User: The target is the UPF0102 protein XPR_3720 from Xanthomonas arboricola pv. pruni: MPAARQQRGAAVEAAARALLEQAGLRLVVGNANYRGGELDLVMRDGQALVFVEVRYRRDNRFGGGAASVDARKRRKLVLAAQLFLAHHPALATLPCRFDVVEASGEPPVLNWIRDAFRADDC

The starting binder is a nanobody: QVQLQESGGGLVQAGGSLRLTCALSERTFSRDDLGWFRQPPGKEREFVASLQNDDGKTHYTDSVKGRFTISRDNAENTLYLQMNSLKTEDTAVYYCAAIEYLDSNGQTARVYWGQGTQVTVSS

Structure prediction before any mutation:
Amino acid sequence: MPAARQQRGAAVEAAARALLEQAGLRLVVGNANYRGGELDLVMRDGQALVFVEVRYRRDNRFGGGAASVDARKRRKLVLAAQLFLAHHPALATLPCRFDVVEASGEPPVLNWIRDAFRADDC
Amino acid sequence: QVQLQESGGGLVQAGGSLRLTCALSERTFSRDDLGWFRQPPGKEREFVASLQNDDGKTHYTDSVKGRFTISRDNAENTLYLQMNSLKTEDTAVYYCAAIEYLDSNGQTARVYWGQGTQVTVSS
């Protein structure tokens, strides 16, 4: 049987995608891997490109506010996004943003934080 | 209590048709956005089709557009996925899903899954 943690991570990502696609976003690619970082979901919101980080939090007592992605993780996400755009020049001129979907509990409650941090540029 | 029960899966030849059924509670059916997802062998669960509760709009992943139809029966609180022109690539466990919004702007939500029903398309 698959490990319970791996099944929960995949189920949480599927749930996040369900929420985002129901809101009108469309998947460009999932689980894109690059040296130095990975992108959980790359979506389109109309003419904007949205890089989505999906996080599961098991213990809400230690979690703070909605912007819990630390600076090191943000730098890795920005680098992965830049590499993605270098490989997809047709998308490189689109405005972009970074969103976070936090998940907690069983069944998971999702909290979609639009424009969770600024990358200064995309 | 949220309950989703899928049925209608099975073995079918390529080119054939199958209709999946998801039985839902009245509250889930009337309040939640509904959808179908699938998990092909060795792959992650992926979006197939959705039906918005408020306006009835439907959405489909590109690979099933024109072949699959999501619909509902309000009298029976039942969600359907009609699958036509089936391909071997459609082989997967199919999951019914419901999205319960916990606020008015769609920022917080809970997603419920059924147990899944196996669809196997042989060539």
């Amino acid at each position: 049987m698959p490990a319970a943690r791996q099944q929960r991570g995949a189920a949480v990502e599927a749930a996040a995608r369900a929420l985002l696609e129901q809101a009108g976003l469309r998947l460009v690619v999932g689980n894109a891997n690059y040296r130095g970082g990975e992108l959980d979901l790359v979506m389109r919101d109309g003419q904007a490109l949205v890089f989505v980080e999906v996080r599961y939090r098991r213990d809400n007592r230690f979690g703070g506010g909605a912007a819990s992605v630390d600076a090191r993780k943000r730098r890795k996400l920005v680098l992965a996004a830049q590499l993605f755009l270098a490989h997809h020049p047709a998308l490189a001129t689109l405005p972009c943003r970074f969103d976070v979907v936090e998940a907690s509990g069983e069944p998971p409650v999702l909290n979609w934080i639009r424009d969770a941090f600024r990358a200064d540029d995309c | 209590q949220v309950q989703l029960q899928e049925s209608g899966g099975g073995l079918v030849q390529a080119g054939g048709s199958l209709r999946l059924t998801c039985a839902l509670s009245e509250r889930t059916f009337s309040r939640d956005d509904l959808g179908w997802f699938r998990q092909p062998p060795g792959k992650e669960r992926e979006f197939v089709a959705s039906l918005q509760n408020d306006d009835g709009k439907t959405h489909y992943t590109d690979s099933v557009k024109g072949r699959f139809t999501i619909s509902r029966d309000n009298a029976e609180n039942t969600l359907y996925l009609q699958m036509n022109s089936l391909k071997t690539e459609d082989t997967a466990v199919y999951y019914c899903a419901a999205i319960e919004y916990l606020d008015s702007n769609g920022q917080t939500a809970r997603v419920y899954w059924g147990q899944g029903t196996q669809v196997t398309v042989s060539s």

Where do they meet?

Expert: The nanobody covers a target helix bearing Ala14, Ala15, Ala18, Leu19 and Gln22, while its CDR3 loop pairs with the target strand from Val109 to Trp112. Numbering is sequential along each chain, not by an antibody scheme. Every structure here is modeled, and every outcome is a prediction from scoring that model, not a measurement.

User: What does valine in place of the binder's Ala109 do?

Expert: It is predicted to weaken binding greatly. In CDR3, Ala109 touches target Leu19 and shares a backbone hydrogen bond with target Leu110. With the bulkier valine, this sequence has no reliably modeled complex, so the starting design remains the baseline.

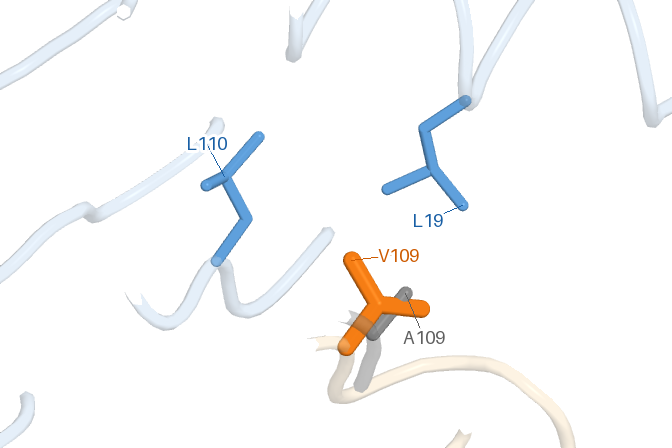
Valine (orange) in place of binder Ala109 (gray), with target Leu19 and Leu110 (blue). In every panel, a dashed line is a polar contact in that particular model; the text counts only contacts that most of the models share.

User: What about valine in place of Leu34, lysine in place of Leu102 and aspartate in place of Gly106?

Expert: Together they rank far worse, and the binder's placement becomes uncertain. Leu102 in CDR3 rests against target Val109, whereas the other two only graze the target. Putting a charge at that nonpolar contact may hurt, but this step isolates no cause.

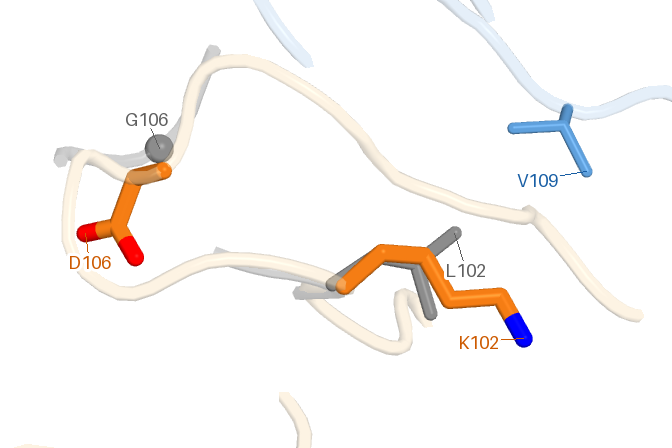
Aspartate in place of Gly106 and lysine in place of Leu102, with target Val109.

User: And phenylalanine in place of Ile99?

Expert: This design is predicted to bind more tightly and becomes the baseline. Either side chain reaches from CDR3 to target Ala18, Leu19 and Gln22. The ring probably covers this largely nonpolar helix face better, although binder Trp113 loses contact with target Ala14.

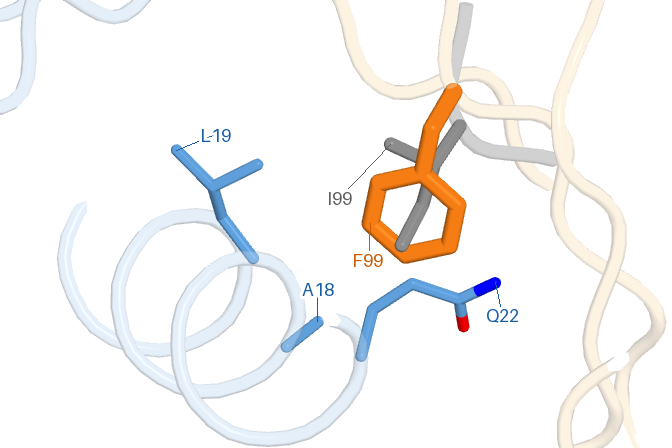
Phenylalanine in place of Ile99, with target Ala18, Leu19 and Gln22.

User: How does phenylalanine in place of Leu34 fare?

Expert: It ranks about the same and is not kept. This CDR1 position hydrogen-bonds to target Gln22 through its backbone in both designs, which may be why the side chain matters little.

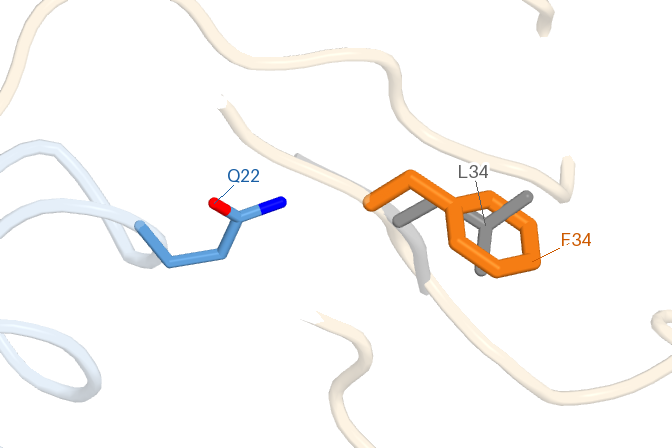
Phenylalanine in place of Leu34, with target Gln22.

User: What happens with proline in place of Tyr101?

Expert: The variant is far inferior by the score. Tyr101 in CDR3 only brushes target Leu19 and Gln22, yet no dependable complex emerges with proline. Its restricted backbone may distort the loop.

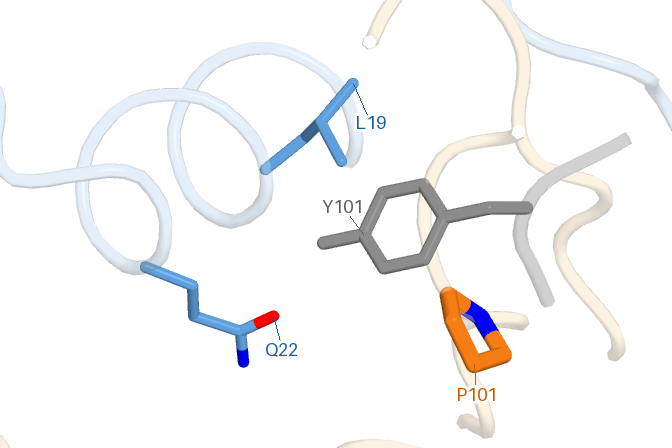
Proline in place of Tyr101, with target Leu19 and Gln22.

User: And tyrosine in place of Phe99?

Expert: It is predicted to bind more weakly, so phenylalanine stays. Tyrosine hydrogen-bonds to the backbone of target Ala15 and still touches Leu19, but gives up packing against Ala18 and Gln22. Binder Gln107 also loses its hydrogen bond to target Asn111. These losses seem to outweigh the new bond and some added framework contacts.

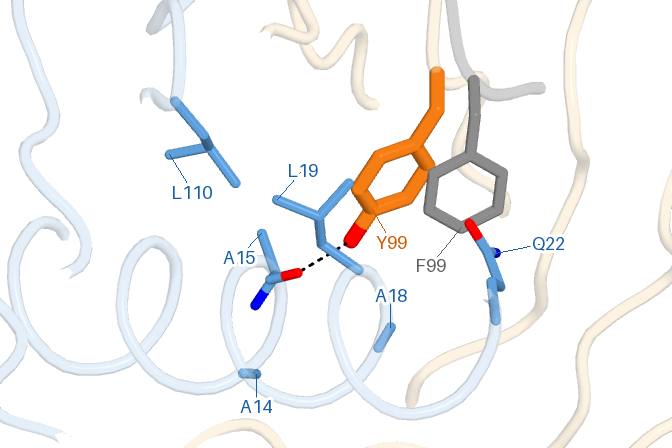
Tyrosine in place of Phe99, with target Ala15, Ala18, Leu19 and Gln22 among the residues drawn.

User: Suppose a step puts methionine in place of Tyr101, alanine in place of Thr108 and phenylalanine in place of Arg110.

Expert: That ranks far worse, with no trustworthy placement. Of these CDR3 residues, Arg110 lies against target Val109 and the others make only glancing contact. The contacts do not reveal which substitution does the harm.

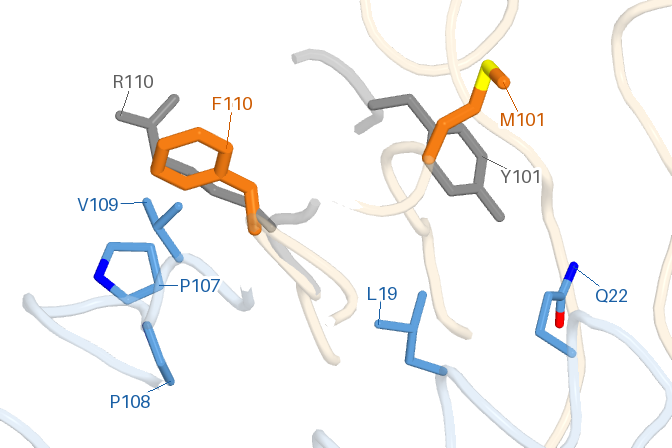
Phenylalanine in place of Arg110 and methionine in place of Tyr101, with target Leu19, Gln22 and Pro107 to Val109.

User: What of isoleucine in place of Phe99, leucine in place of Gln107 and valine in place of Ala109?

Expert: The set is predicted to weaken binding greatly. Leu107 trades the hydrogen bond to target Asn111 for contact with Arg114, and binder Val109 packs against target Leu19 and Leu110. Position 99, however, nearly lets go of the helix. That loss is a plausible cause, though the three effects are entangled.

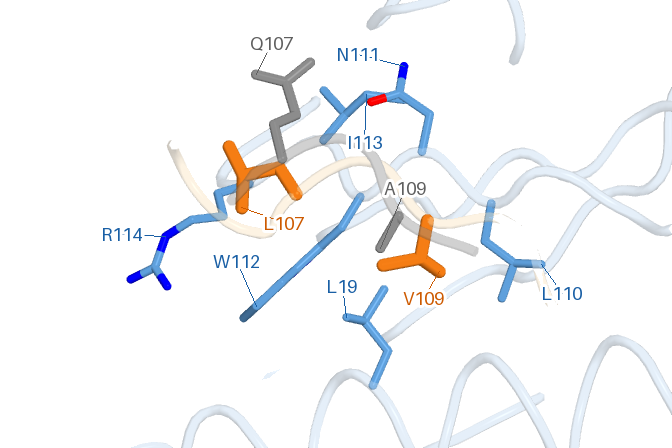
Leucine in place of Gln107 and valine in place of Ala109, with target Leu19 and Leu110 to Arg114.

User: And glutamate in place of Asp33?

Expert: By the score it is far inferior. Asp33 in CDR1 scarcely reaches target Gln22, and with glutamate the binder has no convincing position. A longer acid might push its charge toward the nonpolar helix face, but the contacts cannot establish that.

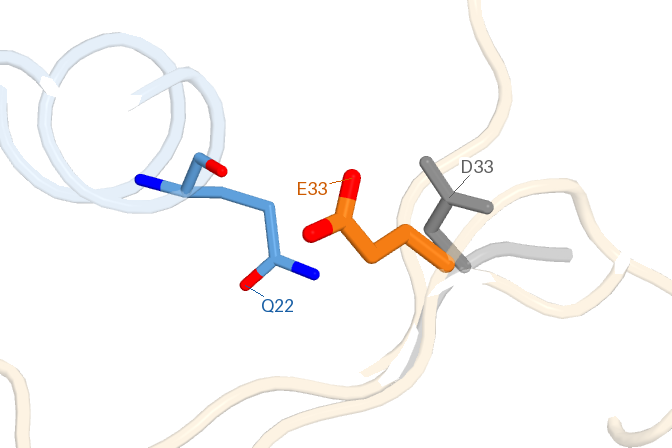
Glutamate in place of Asp33, with target Gln22.

User: What does valine in place of Ala109 do on the baseline with Phe99?

Expert: Here it is predicted to strengthen binding, and it is carried forward. Valine keeps the backbone bond to target Leu110 and adds packing against Leu19, while binder Phe47, Ser50 and Gln52 gain contacts with target Gln22. Only position 99 separates this design from the first step's, so the benefit depends on Phe99, perhaps because the ring seats the binder in a way that accommodates valine.

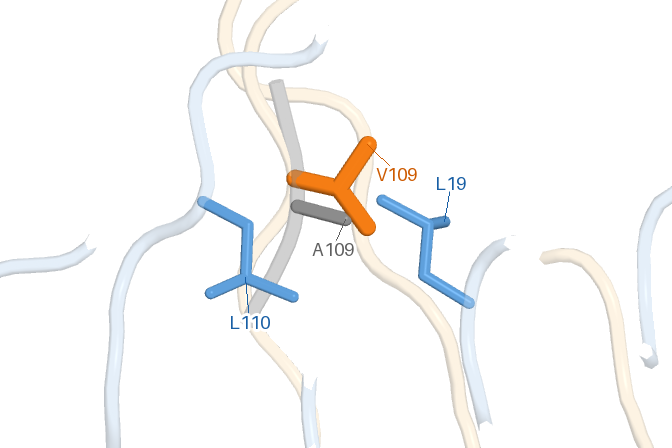
Valine in place of Ala109, with target Leu19 and Leu110.

User: How about asparagine in place of Asp32?

Expert: Predicted binding is essentially unchanged, and the baseline stands. Neither residue at this CDR1 position makes lasting contact with the target, so the charge appears unimportant.

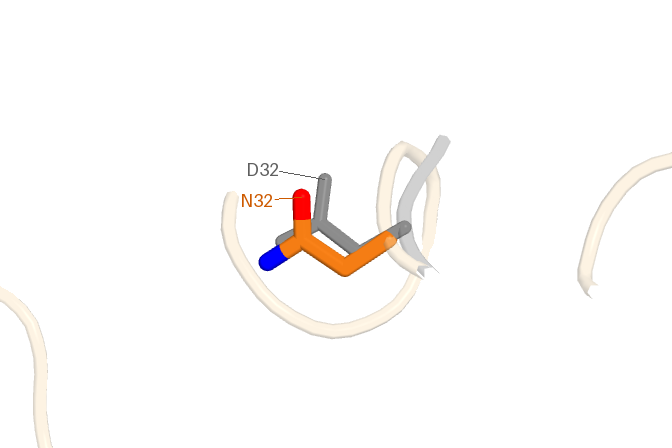
Asparagine in place of Asp32, with no target residue close enough to draw.

User: And glutamine in place of Leu102, proline in place of Thr108 and leucine in place of Arg110?

Expert: This variant ranks far worse and cannot be placed reliably. In the baseline, Leu102 and Arg110 both lean on target Val109, and Thr108 sits between the binder's strand-pairing residues. Lost packing or a proline kink could each be responsible.

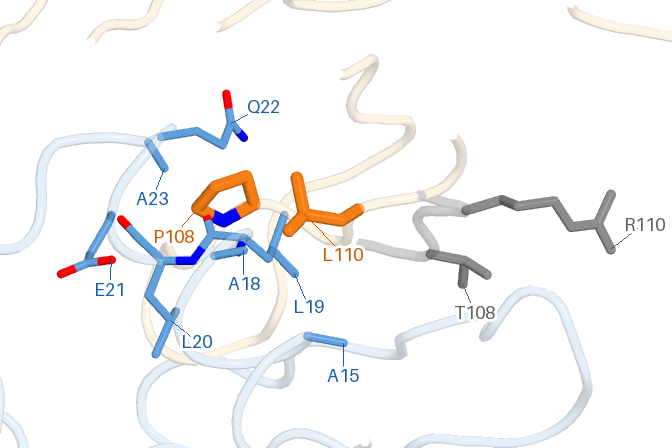
Proline in place of Thr108 and leucine in place of Arg110, with target Ala15 and Ala18 to Ala23.

User: What comes of isoleucine in place of Asp33?

Expert: It is predicted to bind more weakly. Isoleucine packs against target Leu19 and Gln22, where aspartate makes little contact, but the binder shifts. Its Phe47 leaves target Glu21 and Gln22, and its Ser50 loses a bond to the Gln22 backbone. New framework contacts with the helix's alanines apparently do not compensate.

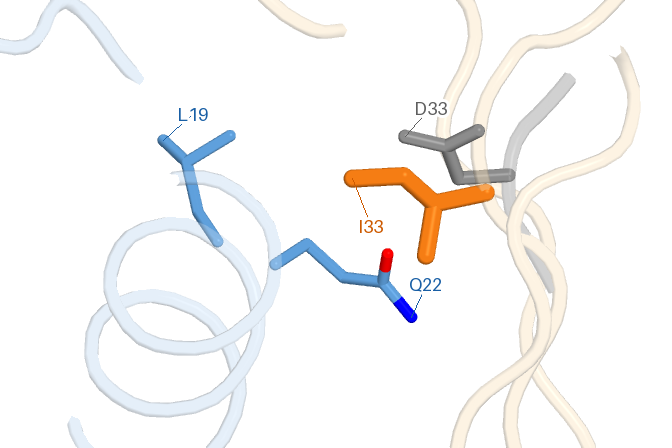
Isoleucine in place of Asp33, with target Leu19 and Gln22.

User: And leucine in place of Gln107?

Expert: That is far inferior by the score. The backbone bond to target Trp112 survives, and leucine lies against Trp112 and Arg114, but its side chain cannot hydrogen-bond to target Asn111. The binder also moves, and its Phe47, Ser50 and Gln52 lose contacts with target Gln22, so the cost may extend to the helix.

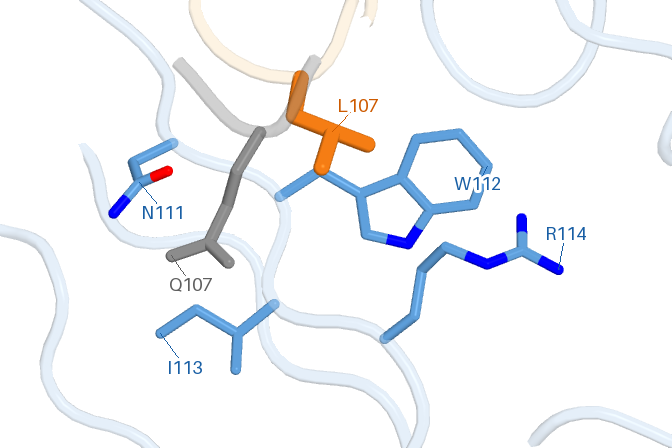
Leucine in place of Gln107, with target Asn111 to Arg114.

User: What about tyrosine in place of His59?

Expert: It ranks level with the baseline, and histidine stays. Both rings reach from CDR2 to target Ala23 and Gly24, seemingly doing the same job.

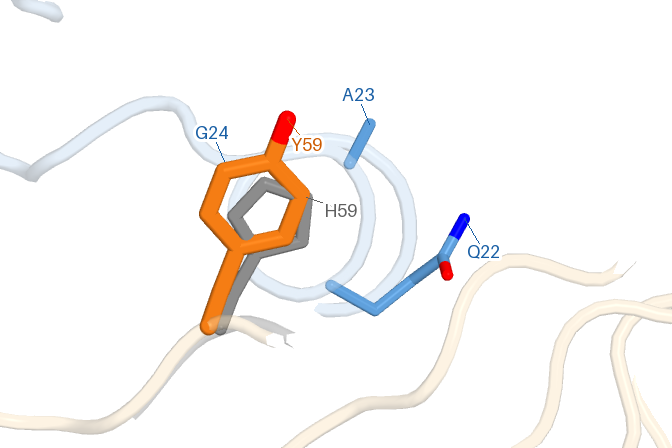
Tyrosine in place of His59, with target Gln22, Ala23 and Gly24.

User: How do tryptophan in place of Phe99, phenylalanine in place of Gly106 and histidine in place of Arg110 fare?

Expert: They are predicted to weaken binding greatly, leaving no well-defined complex. The step alters both Phe99 on the helix and Arg110 against target Val109, and adds bulk near target Arg114. Crowding is possible, but no single substitution can be blamed.

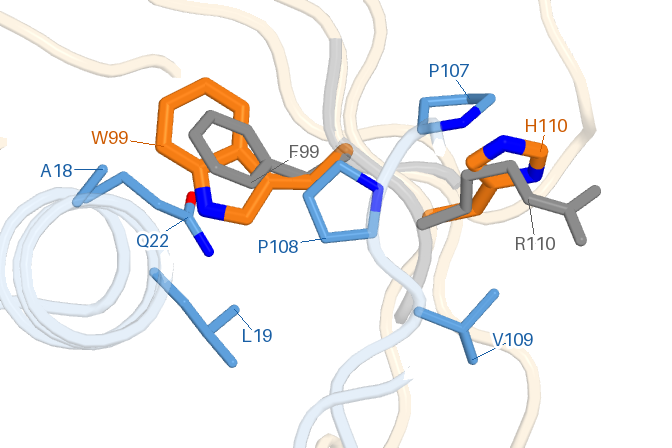
Tryptophan in place of Phe99 and histidine in place of Arg110, with target Ala18, Leu19, Gln22 and Pro107 to Val109.

User: And isoleucine in place of Phe99, proline in place of Gly106 and asparagine in place of Gln107?

Expert: The combination ranks far worse, again without a credible placement. It removes the ring from the helix, stiffens the loop and shortens the side chain that bonds to target Asn111. Isoleucine at 99 with valine at 109 also fares poorly in the first step, so that pairing may contribute.

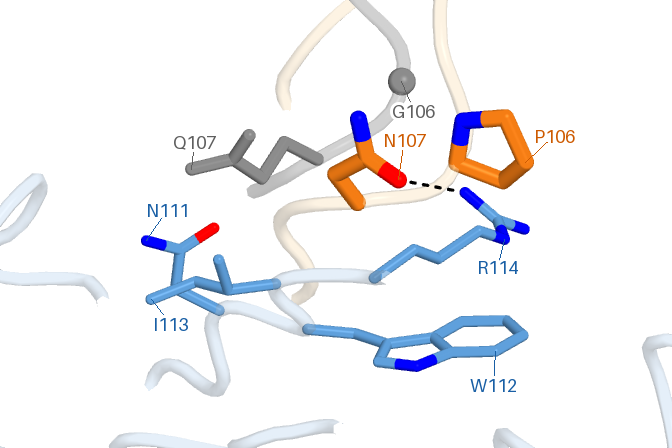
Asparagine in place of Gln107 and proline in place of Gly106, with target Asn111 to Arg114.

User: What about isoleucine in place of Asp33, arginine in place of Gln52 and leucine in place of Gln107?

Expert: This design is predicted to bind more tightly and becomes the baseline. Ile33 packs against target Leu19 and Gln22. Leu107 gives up the bond to target Asn111 and lies against Trp112 and Arg114. In CDR2, Arg52 keeps glutamine's bond to the backbone of target Gln22, but not the one to its side chain.

The binder shifts, losing some Phe47 and Ser50 contacts around target Gln22, while its Phe37 gains target Ala14 and Ala15 and its Glu44 bonds to target Gln6. Ile33 and Leu107 each hurt alone, so the substitutions may jointly suit the new position. Arg52 is never tried alone and cannot take sole credit.

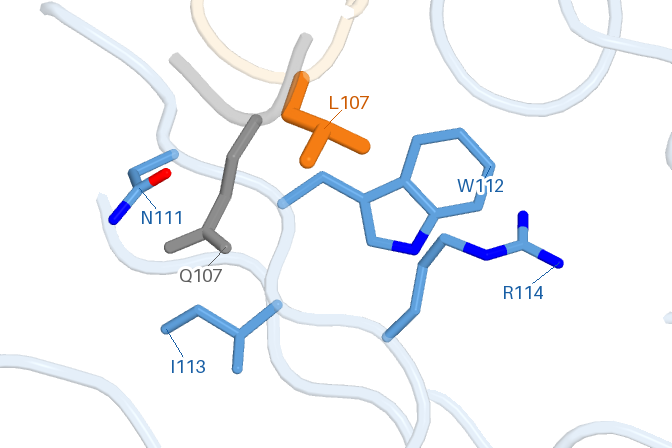
Leucine in place of Gln107, with target Asn111, Trp112, Ile113 and Arg114.

User: Which design is best overall?

Expert: The one carrying Ile33, Arg52, Phe99, Leu107 and Val109 ranks far better than the start and has a confidently predicted interface: QVQLQESGGGLVQAGGSLRLTCALSERTFSRDILGWFRQPPGKEREFVASLRNDDGKTHYTDSVKGRFTISRDNAENTLYLQMNSLKTEDTAVYYCAAFEYLDSNGLTVRVYWGQGTQVTVSS

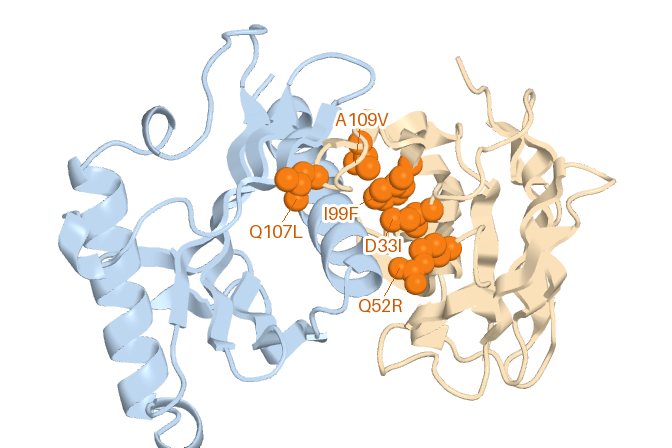
The whole final complex, with the target pale blue, the binder pale orange and side chains that differ from the start as orange spheres.

User: What does this target want from a binder?

Expert: The predictions favor nonpolar cover for the helix. Binder Phe37 and Phe99 lie over its alanines, and binder Ile33, Phe99, Tyr101 and Val109 surround target Leu19. The helix's polar end, Glu21 and Gln22, takes hydrogen bonds from binder Ser50, Arg52, Lys57 and His59.

They also favor an extended CDR3, with the backbones of binder residues 107, 109 and 111 bonded to target Trp112, Leu110 and Pro108, and the long side chains of binder Leu102 and Arg110 against target Val109. Context matters: valine at 109 helps only alongside Phe99, and Ile33 and Leu107 are favored only as a set with Arg52.

The predictions argue against tyrosine or isoleucine at 99, glutamate at 33 and proline at 101. Other CDR3 prolines and replacements of Leu102, Gly106 or Arg110 also look risky, though that evidence comes only from combined substitutions.